Side chains at the interface of a minibinder for 6-carboxy-5,6,7,8-tetrahydropterin synthase

The starting design is a 74-residue helical minibinder that lays its long first helix across 6-carboxy-5,6,7,8-tetrahydropterin synthase from Bacteroidota. All structures and binding effects described here are computed, not measured.

Target sequence: MIRITKIFTFETAHVLYNYDGKCKNMHGHSYKLFVTVKGKPIDDLNNPKNGMVVDFGDIKKIVKEEVVDVWDHAVLINALSPHKELGEDLERKGHKVIYCNYQPTCENMLYDIAEKIKKHLPQHVQLAYLKMHETENSYGEWFAEEN

Starting binder: QTLEERLRRAFNAFWPREVQQVYAEYMARQWARENLGEGAVQSLLAEFLRYRAEHEGEGASQIDIYERFLRRVQ

The predicted pose of the binder on its target:
């Protein structure tokens, strides 16, 4: 089994309902997402992807379409919270809003990312690991072995 | 820089002023709703908008202007 990783960045704002910390107001992060998949390299001389676990271009397409391009320059709003009204206000002004059904912490976003990516991976490829920085010095991790 | 300052600067750098204003207006309505009741929402919002107009251009962020307003009301 070989692991390969593709790295992505996106700019997303969020707000945490009923949070008591100093960062309780709506704010944004420059997220940096590491997506690690694993599998056996393709061994088929007639396959144009021979020698690859998966084409990096195919991973890029999946992650961009399902996660990165969806969330980039958006405000991520928990629609099950009073922040739904804020989301509606932003949409009325023409701003990009993405609704979710969870508190949009780095941890919960990682769970959501994992589910979105897993649905689109080829059968011979497994999502092994995610890492997401919300700041330069702070990140969360998702391990397939633990989930 | 504190974590709050870093997050505020990142927000200001990537998000237009209008997004910050929408958020501040929402927070004013929500505070009025929770502390004064629904009937006070429009009057408190009008007070905030007047305060913001008087203090725009002084270099403070839209969030800072709201927080200063809120301290005056409390």

Early in that helix, the binder's L3, L7 and F11 rest near target C23 and H27. In the middle, binder W15, V19 and Y23 cover a largely nonpolar surface that includes target A13, M26, V75, L86 and L90. Farther along, binder R29 and R33 meet an acidic patch formed by target E85 and D89. Each candidate is compared with the parent sequence, the best design up to that point.

1. Binder P16 rests against target H95. Is P16F predicted to strengthen or weaken binding? It is predicted to strengthen it greatly. The binder shifts, F16 lies against target A13, M26, H27 and G28, and binder N12 gains a hydrogen bond to target H73, while some contacts near the start of the helix disappear. The ring probably buries more surface, and removing proline may also regularize the helix. This candidate becomes the parent sequence.

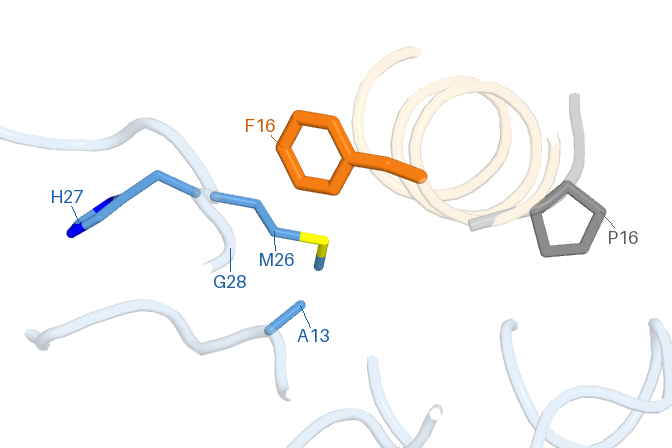
P16F beside target A13, M26, H27 and G28, with the old binder laid onto the new pose, the old side chain gray, the new one orange and target residues blue. These views use one predicted model apiece and draw its polar contacts as dashes; some don't hold up in repeat predictions, and the text doesn't count them.

2. Binder Q30 hydrogen-bonds to target E85. Does Q30R affect predicted binding? It doesn't appear to. R30 finds no lasting partner despite the nearby acid, which suggests that the original hydrogen bond contributes little. The parent sequence keeps Q30.

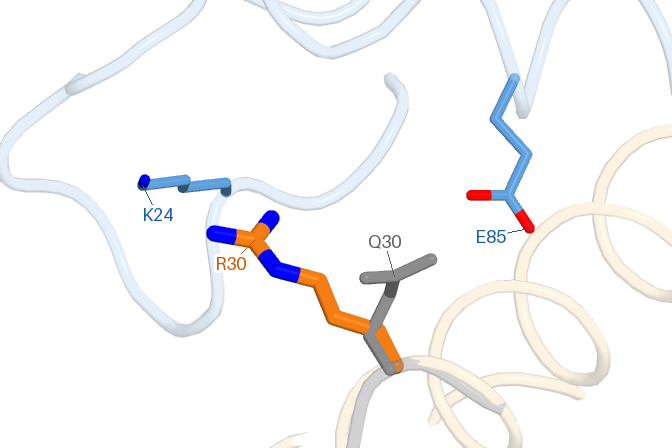
Q30R with target K24 and E85.

3. Binder W15 lies against target E11, T12, A13, H73 and A74. Binder Y26 touches target E85 and L86 and hydrogen-bonds to the P82 backbone, while binder Q30 bonds to E85. What is the predicted consequence of W15M, Y26L and Q30H together? Probably much weaker engagement. The binder cannot be placed reliably. Losing two large aromatic side chains is a plausible cause, though the substitutions cannot be judged separately, and none is kept.

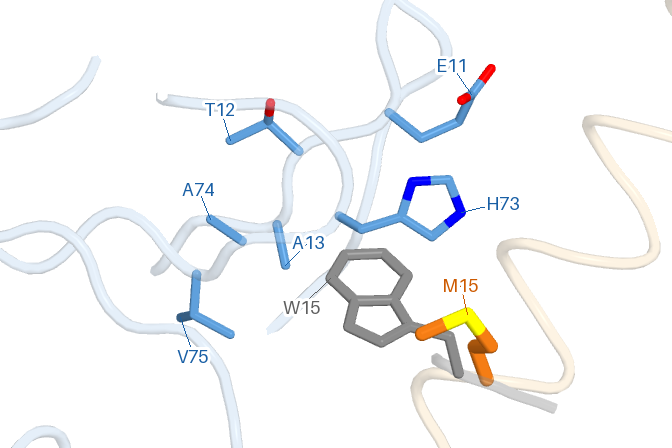
W15M with target E11, T12, A13, H73, A74 and V75.

4. Binder N12 contacts target E11 and H73, binder E18 grazes target H95, and binder R29 forms salt bridges with target E85 and D89. Were the binder to carry N12S, E18L and R29H, how would it fare? Likely much worse than the parent sequence, which stays. No dependable binding arrangement is predicted. Histidine is shorter than arginine and mostly uncharged, so lost salt bridges may contribute, as may the shorter reach of serine.

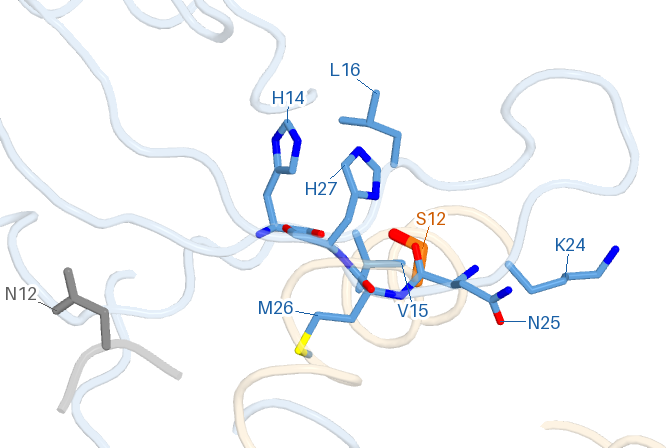
N12S, laid onto the earlier design's pose, with target H14, V15, L16 and K24 through H27.

5. Binder V19 sits among target M26, V75, L90 and H95. True or false: V19A would favor binding? False; it is predicted to disfavor it strongly. A19 loses V75 and only brushes the other three, and binder N12 and W15 also give up contacts. A lone methyl group seems too small to fill this hydrophobic pocket, and the substitution is dropped.

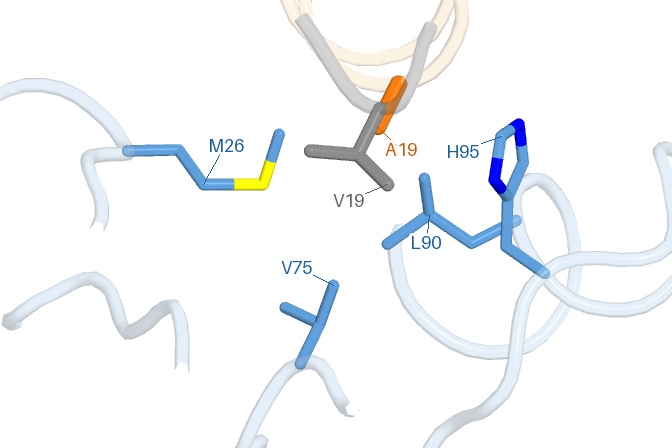
V19A with target M26, V75, L90 and H95.

6. Binder W15 covers the area around target A13 and H73, binder V19 occupies the pocket by target V75, and binder Y23 leans on target V15, N25, M26 and L86. Is a candidate with W15Q, V19N and Y23V predicted to bind more strongly or more weakly? Far more weakly, and its position on the target is uncertain. Making two of these side chains polar and shrinking the third probably strips away much of the hydrophobic face. The parent sequence stands.

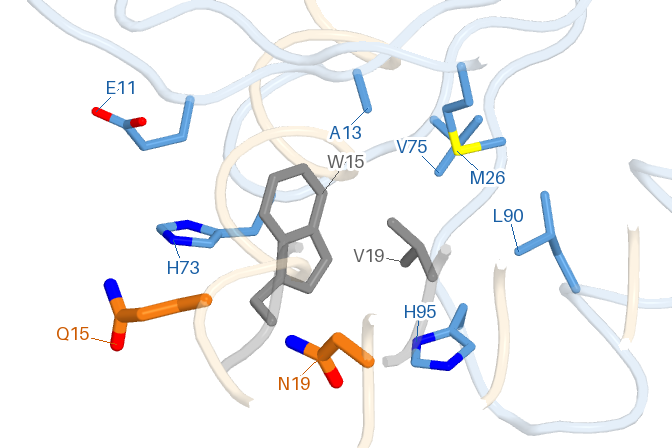
W15Q and V19N, laid onto the earlier design's pose, with target E11, A13, M26, H73, V75, L90 and H95.

7. Binder V19 contacts target M26, V75, L90 and H95, binder M27 skims target N25, and binder R33 pairs with target E85. Do V19L, M27N and R33K together alter predicted binding? They don't seem to. L19 keeps its neighbors except L90, N27 makes no regular contact, and K33 preserves the salt bridge. Binder R8 and Q20 gain polar contacts, while F16 loses target A13. Conserving the chemistry at positions 19 and 33 may explain the tie, although gains and losses could also cancel. The candidate is not adopted.

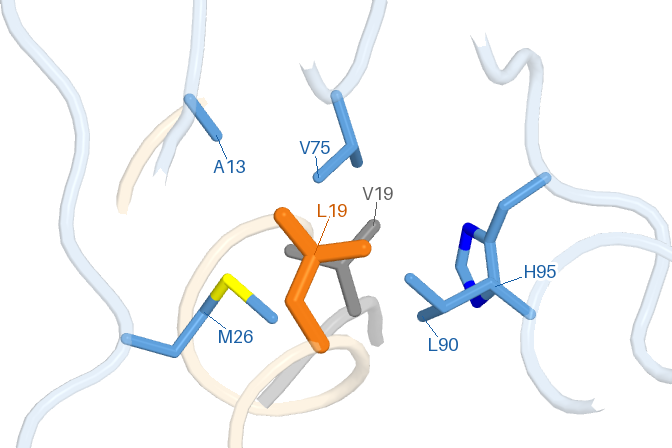
V19L with target A13, M26, V75, L90 and H95.

8. Binder W15 and F16 both touch target A13, with W15 extending to target H73 and F16 to target M26 through G28. Binder Y26 meets target P82, E85 and L86. What would W15H, F16N and Y26R do to engagement? They are predicted to weaken it sharply, leaving no trustworthy placement. Exchanging three aromatic residues for more polar ones likely costs nonpolar burial, in unknown shares. None carries forward.

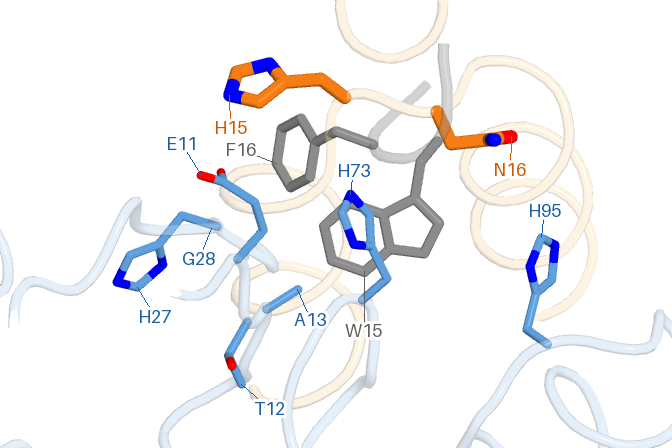
W15H and F16N, laid onto the earlier design's pose, with target E11, T12, A13, H27, G28, H73 and H95.

9. Binder N12 hydrogen-bonds to target H73, binder Y23 rests on target V15, N25, M26 and L86, and binder R33 bridges to target E85. With N12Y, Y23F and R33F, how would the binder compare with the parent sequence? It is expected to fare far worse and is set aside. The modelled complex is too uncertain to show why. Added bulk at position 12, the missing hydroxyl at 23 and the lost charge at 33 are all possible causes.

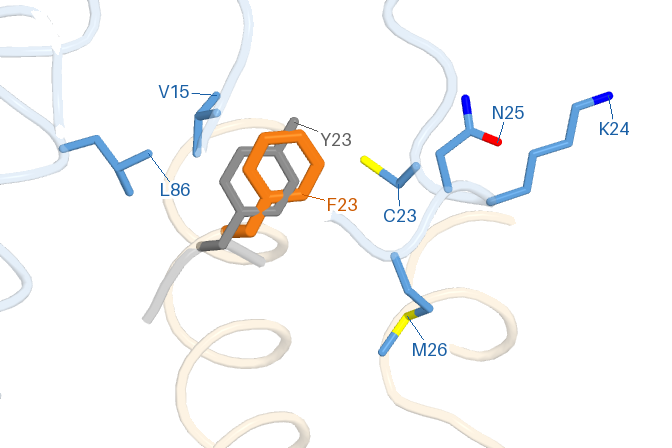
Y23F with target V15, C23, K24, N25, M26 and L86.

10. Binder W15 spans target E11, T12, A13, H73 and A74 and hydrogen-bonds to the H73 backbone. True or false: W15L alone would favor binding? False; predicted binding falls steeply. L15 holds no consistent contact, and binder N12 and F16 lose contacts too, although R8 and E18 pick some up. Hydrophobicity alone seems insufficient here, since leucine lacks both the broad ring and the NH donor of tryptophan. W15 stays.

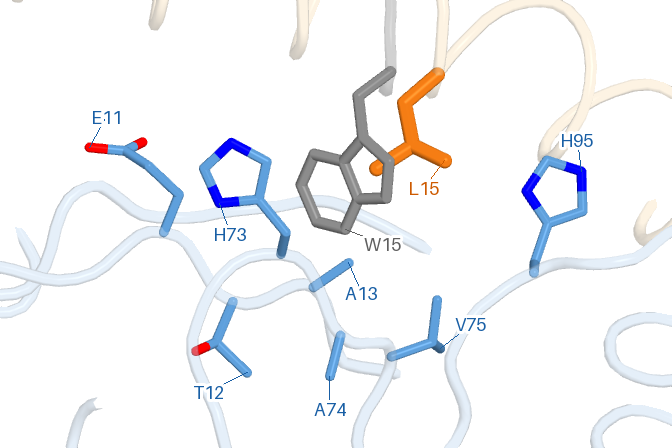
W15L with target E11, T12, A13, H73, A74, V75 and H95.

11. Binder E18 only just reaches target H95. Is E18Q predicted to strengthen or weaken binding? Neither; predicted binding stays about the same. Q18 makes the same glancing contact, so the negative charge probably matters little. The parent sequence is unchanged.

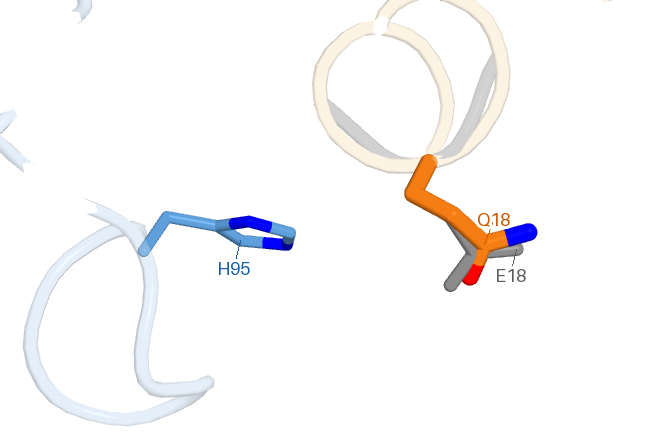
E18Q with target H95.

12. Binder R33 forms a salt bridge with target E85. Does R33D affect binding? It seems to: predicted binding weakens greatly. D33 has no stable contact with the target. The substitution removes the bridge and puts a negative charge near an acidic patch, where it is probably repelled. This fits the tolerance of lysine in candidate 7. R33 is retained.

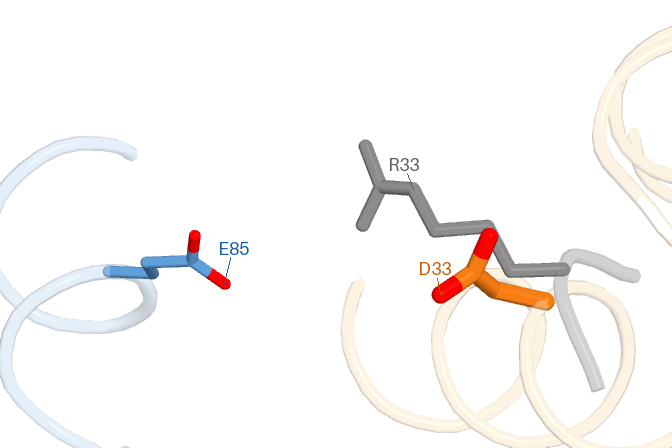
R33D with target E85.

13. Binder E18 and M27 lightly touch target H95 and N25, respectively. Binder R29 pairs with target E85 and D89, close to the like charge of target R92. What follows from E18Q, M27D and R29D? Probably a large loss of engagement, with no clear binding mode predicted. E18Q is neutral alone, so suspicion falls on the aspartates. D29 would face two acids, but a cost from D27 cannot be excluded. The candidate is discarded.

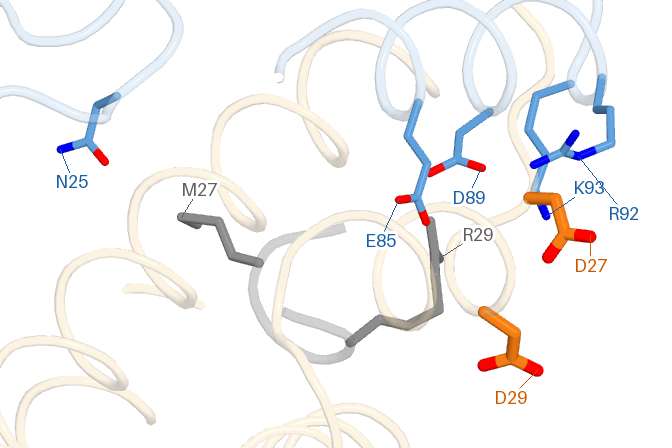
R29D and M27D, laid onto the earlier design's pose, with target N25, E85, D89, R92 and K93.

14. Binder V19 nestles among target M26, V75, L90 and H95, while binder E18 and M27 make marginal contact with target H95 and N25. Were the binder to carry E18A, V19I and M27L, how would it fare? Likely better: predicted binding improves, and this becomes the parent sequence. I19 keeps the same neighbors, A18 still grazes H95, L27 has no persistent contact, and binder F16 loses target A13. These contacts do not explain the gain. Isoleucine may fill the pocket more fully, and alanine and leucine suit a helix, but no substitution can be credited alone.

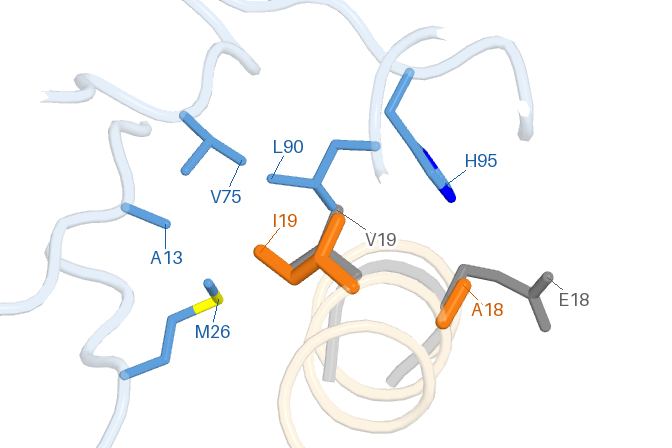
V19I and E18A with target A13, M26, V75, L90 and H95.

15. Binder Y26 hydrogen-bonds to the backbone of target P82 and lies along target H83, E85 and L86. Binder A18 brushes target H95, and E67, on the binder's third helix, brushes target N25. True or false: A18L, Y26G and E67T would favor binding? False; they are predicted to disfavor it heavily, and the binder's placement becomes unreliable. Glycine removes the ring and tends to destabilize helices, making Y26G the likeliest cause, though it is not tested alone. None is kept.

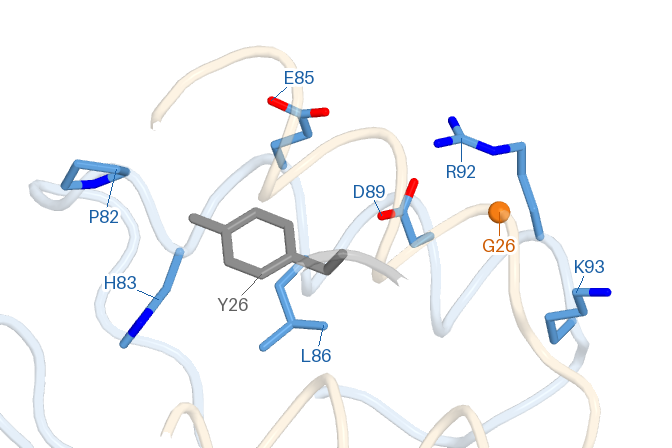
Y26G, laid onto the earlier design's pose, with target P82, H83, E85, L86, D89, R92 and K93.

16. Binder Y23 presses against target V15, N25, M26 and L86 and hydrogen-bonds to the backbone of target K24. Is Y23D predicted to strengthen or weaken binding? It is predicted to weaken it severely, with no well-defined complex. A short, charged aspartate probably cannot cover this partly nonpolar surface and is costly to bury there. Y23 remains.

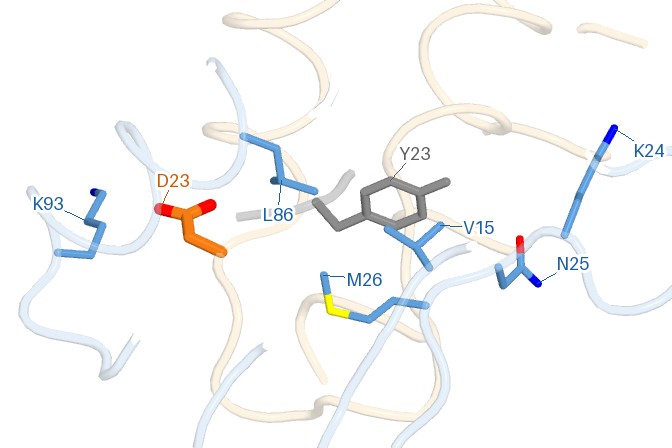
Y23D, laid onto the earlier design's pose, with target V15, K24, N25, M26, L86 and K93.

The best design overall is candidate 14, which carries P16F, E18A, V19I and M27L and is predicted to bind far better than the starting design.

Final binder: QTLEERLRRAFNAFWFRAIQQVYAEYLARQWARENLGEGAVQSLLAEFLRYRAEHEGEGASQIDIYERFLRRVQ

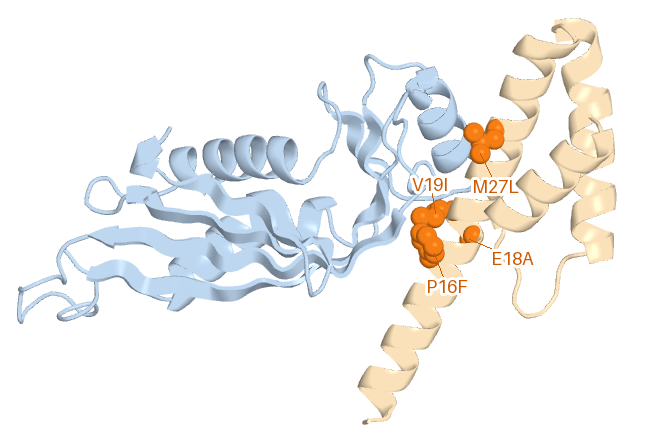
The whole final complex, with the target pale blue, the binder pale orange and side chains that differ from the start as orange spheres.

Against this target, the predictions favor a helix with a large hydrophobic face. On the binder, that means tryptophan at 15 beside target H73, phenylalanine at 16 against target M26 through G28, and a branched aliphatic residue at 19 in the pocket by target V75 and L90, with isoleucine in the best design. Tyrosines at 23 and 26 extend the face over target L86 and bond to the target backbone, although the evidence for 26 comes only from combined substitutions.

The predictions also favor positive charge opposite target E85 and D89: arginine or lysine at binder position 33, and probably arginine at 29. Positions 18, 27 and 30 appear more forgiving. The changes to avoid are shrinking the central side chains, making them more polar, and placing acidic residues opposite the target's acidic patch.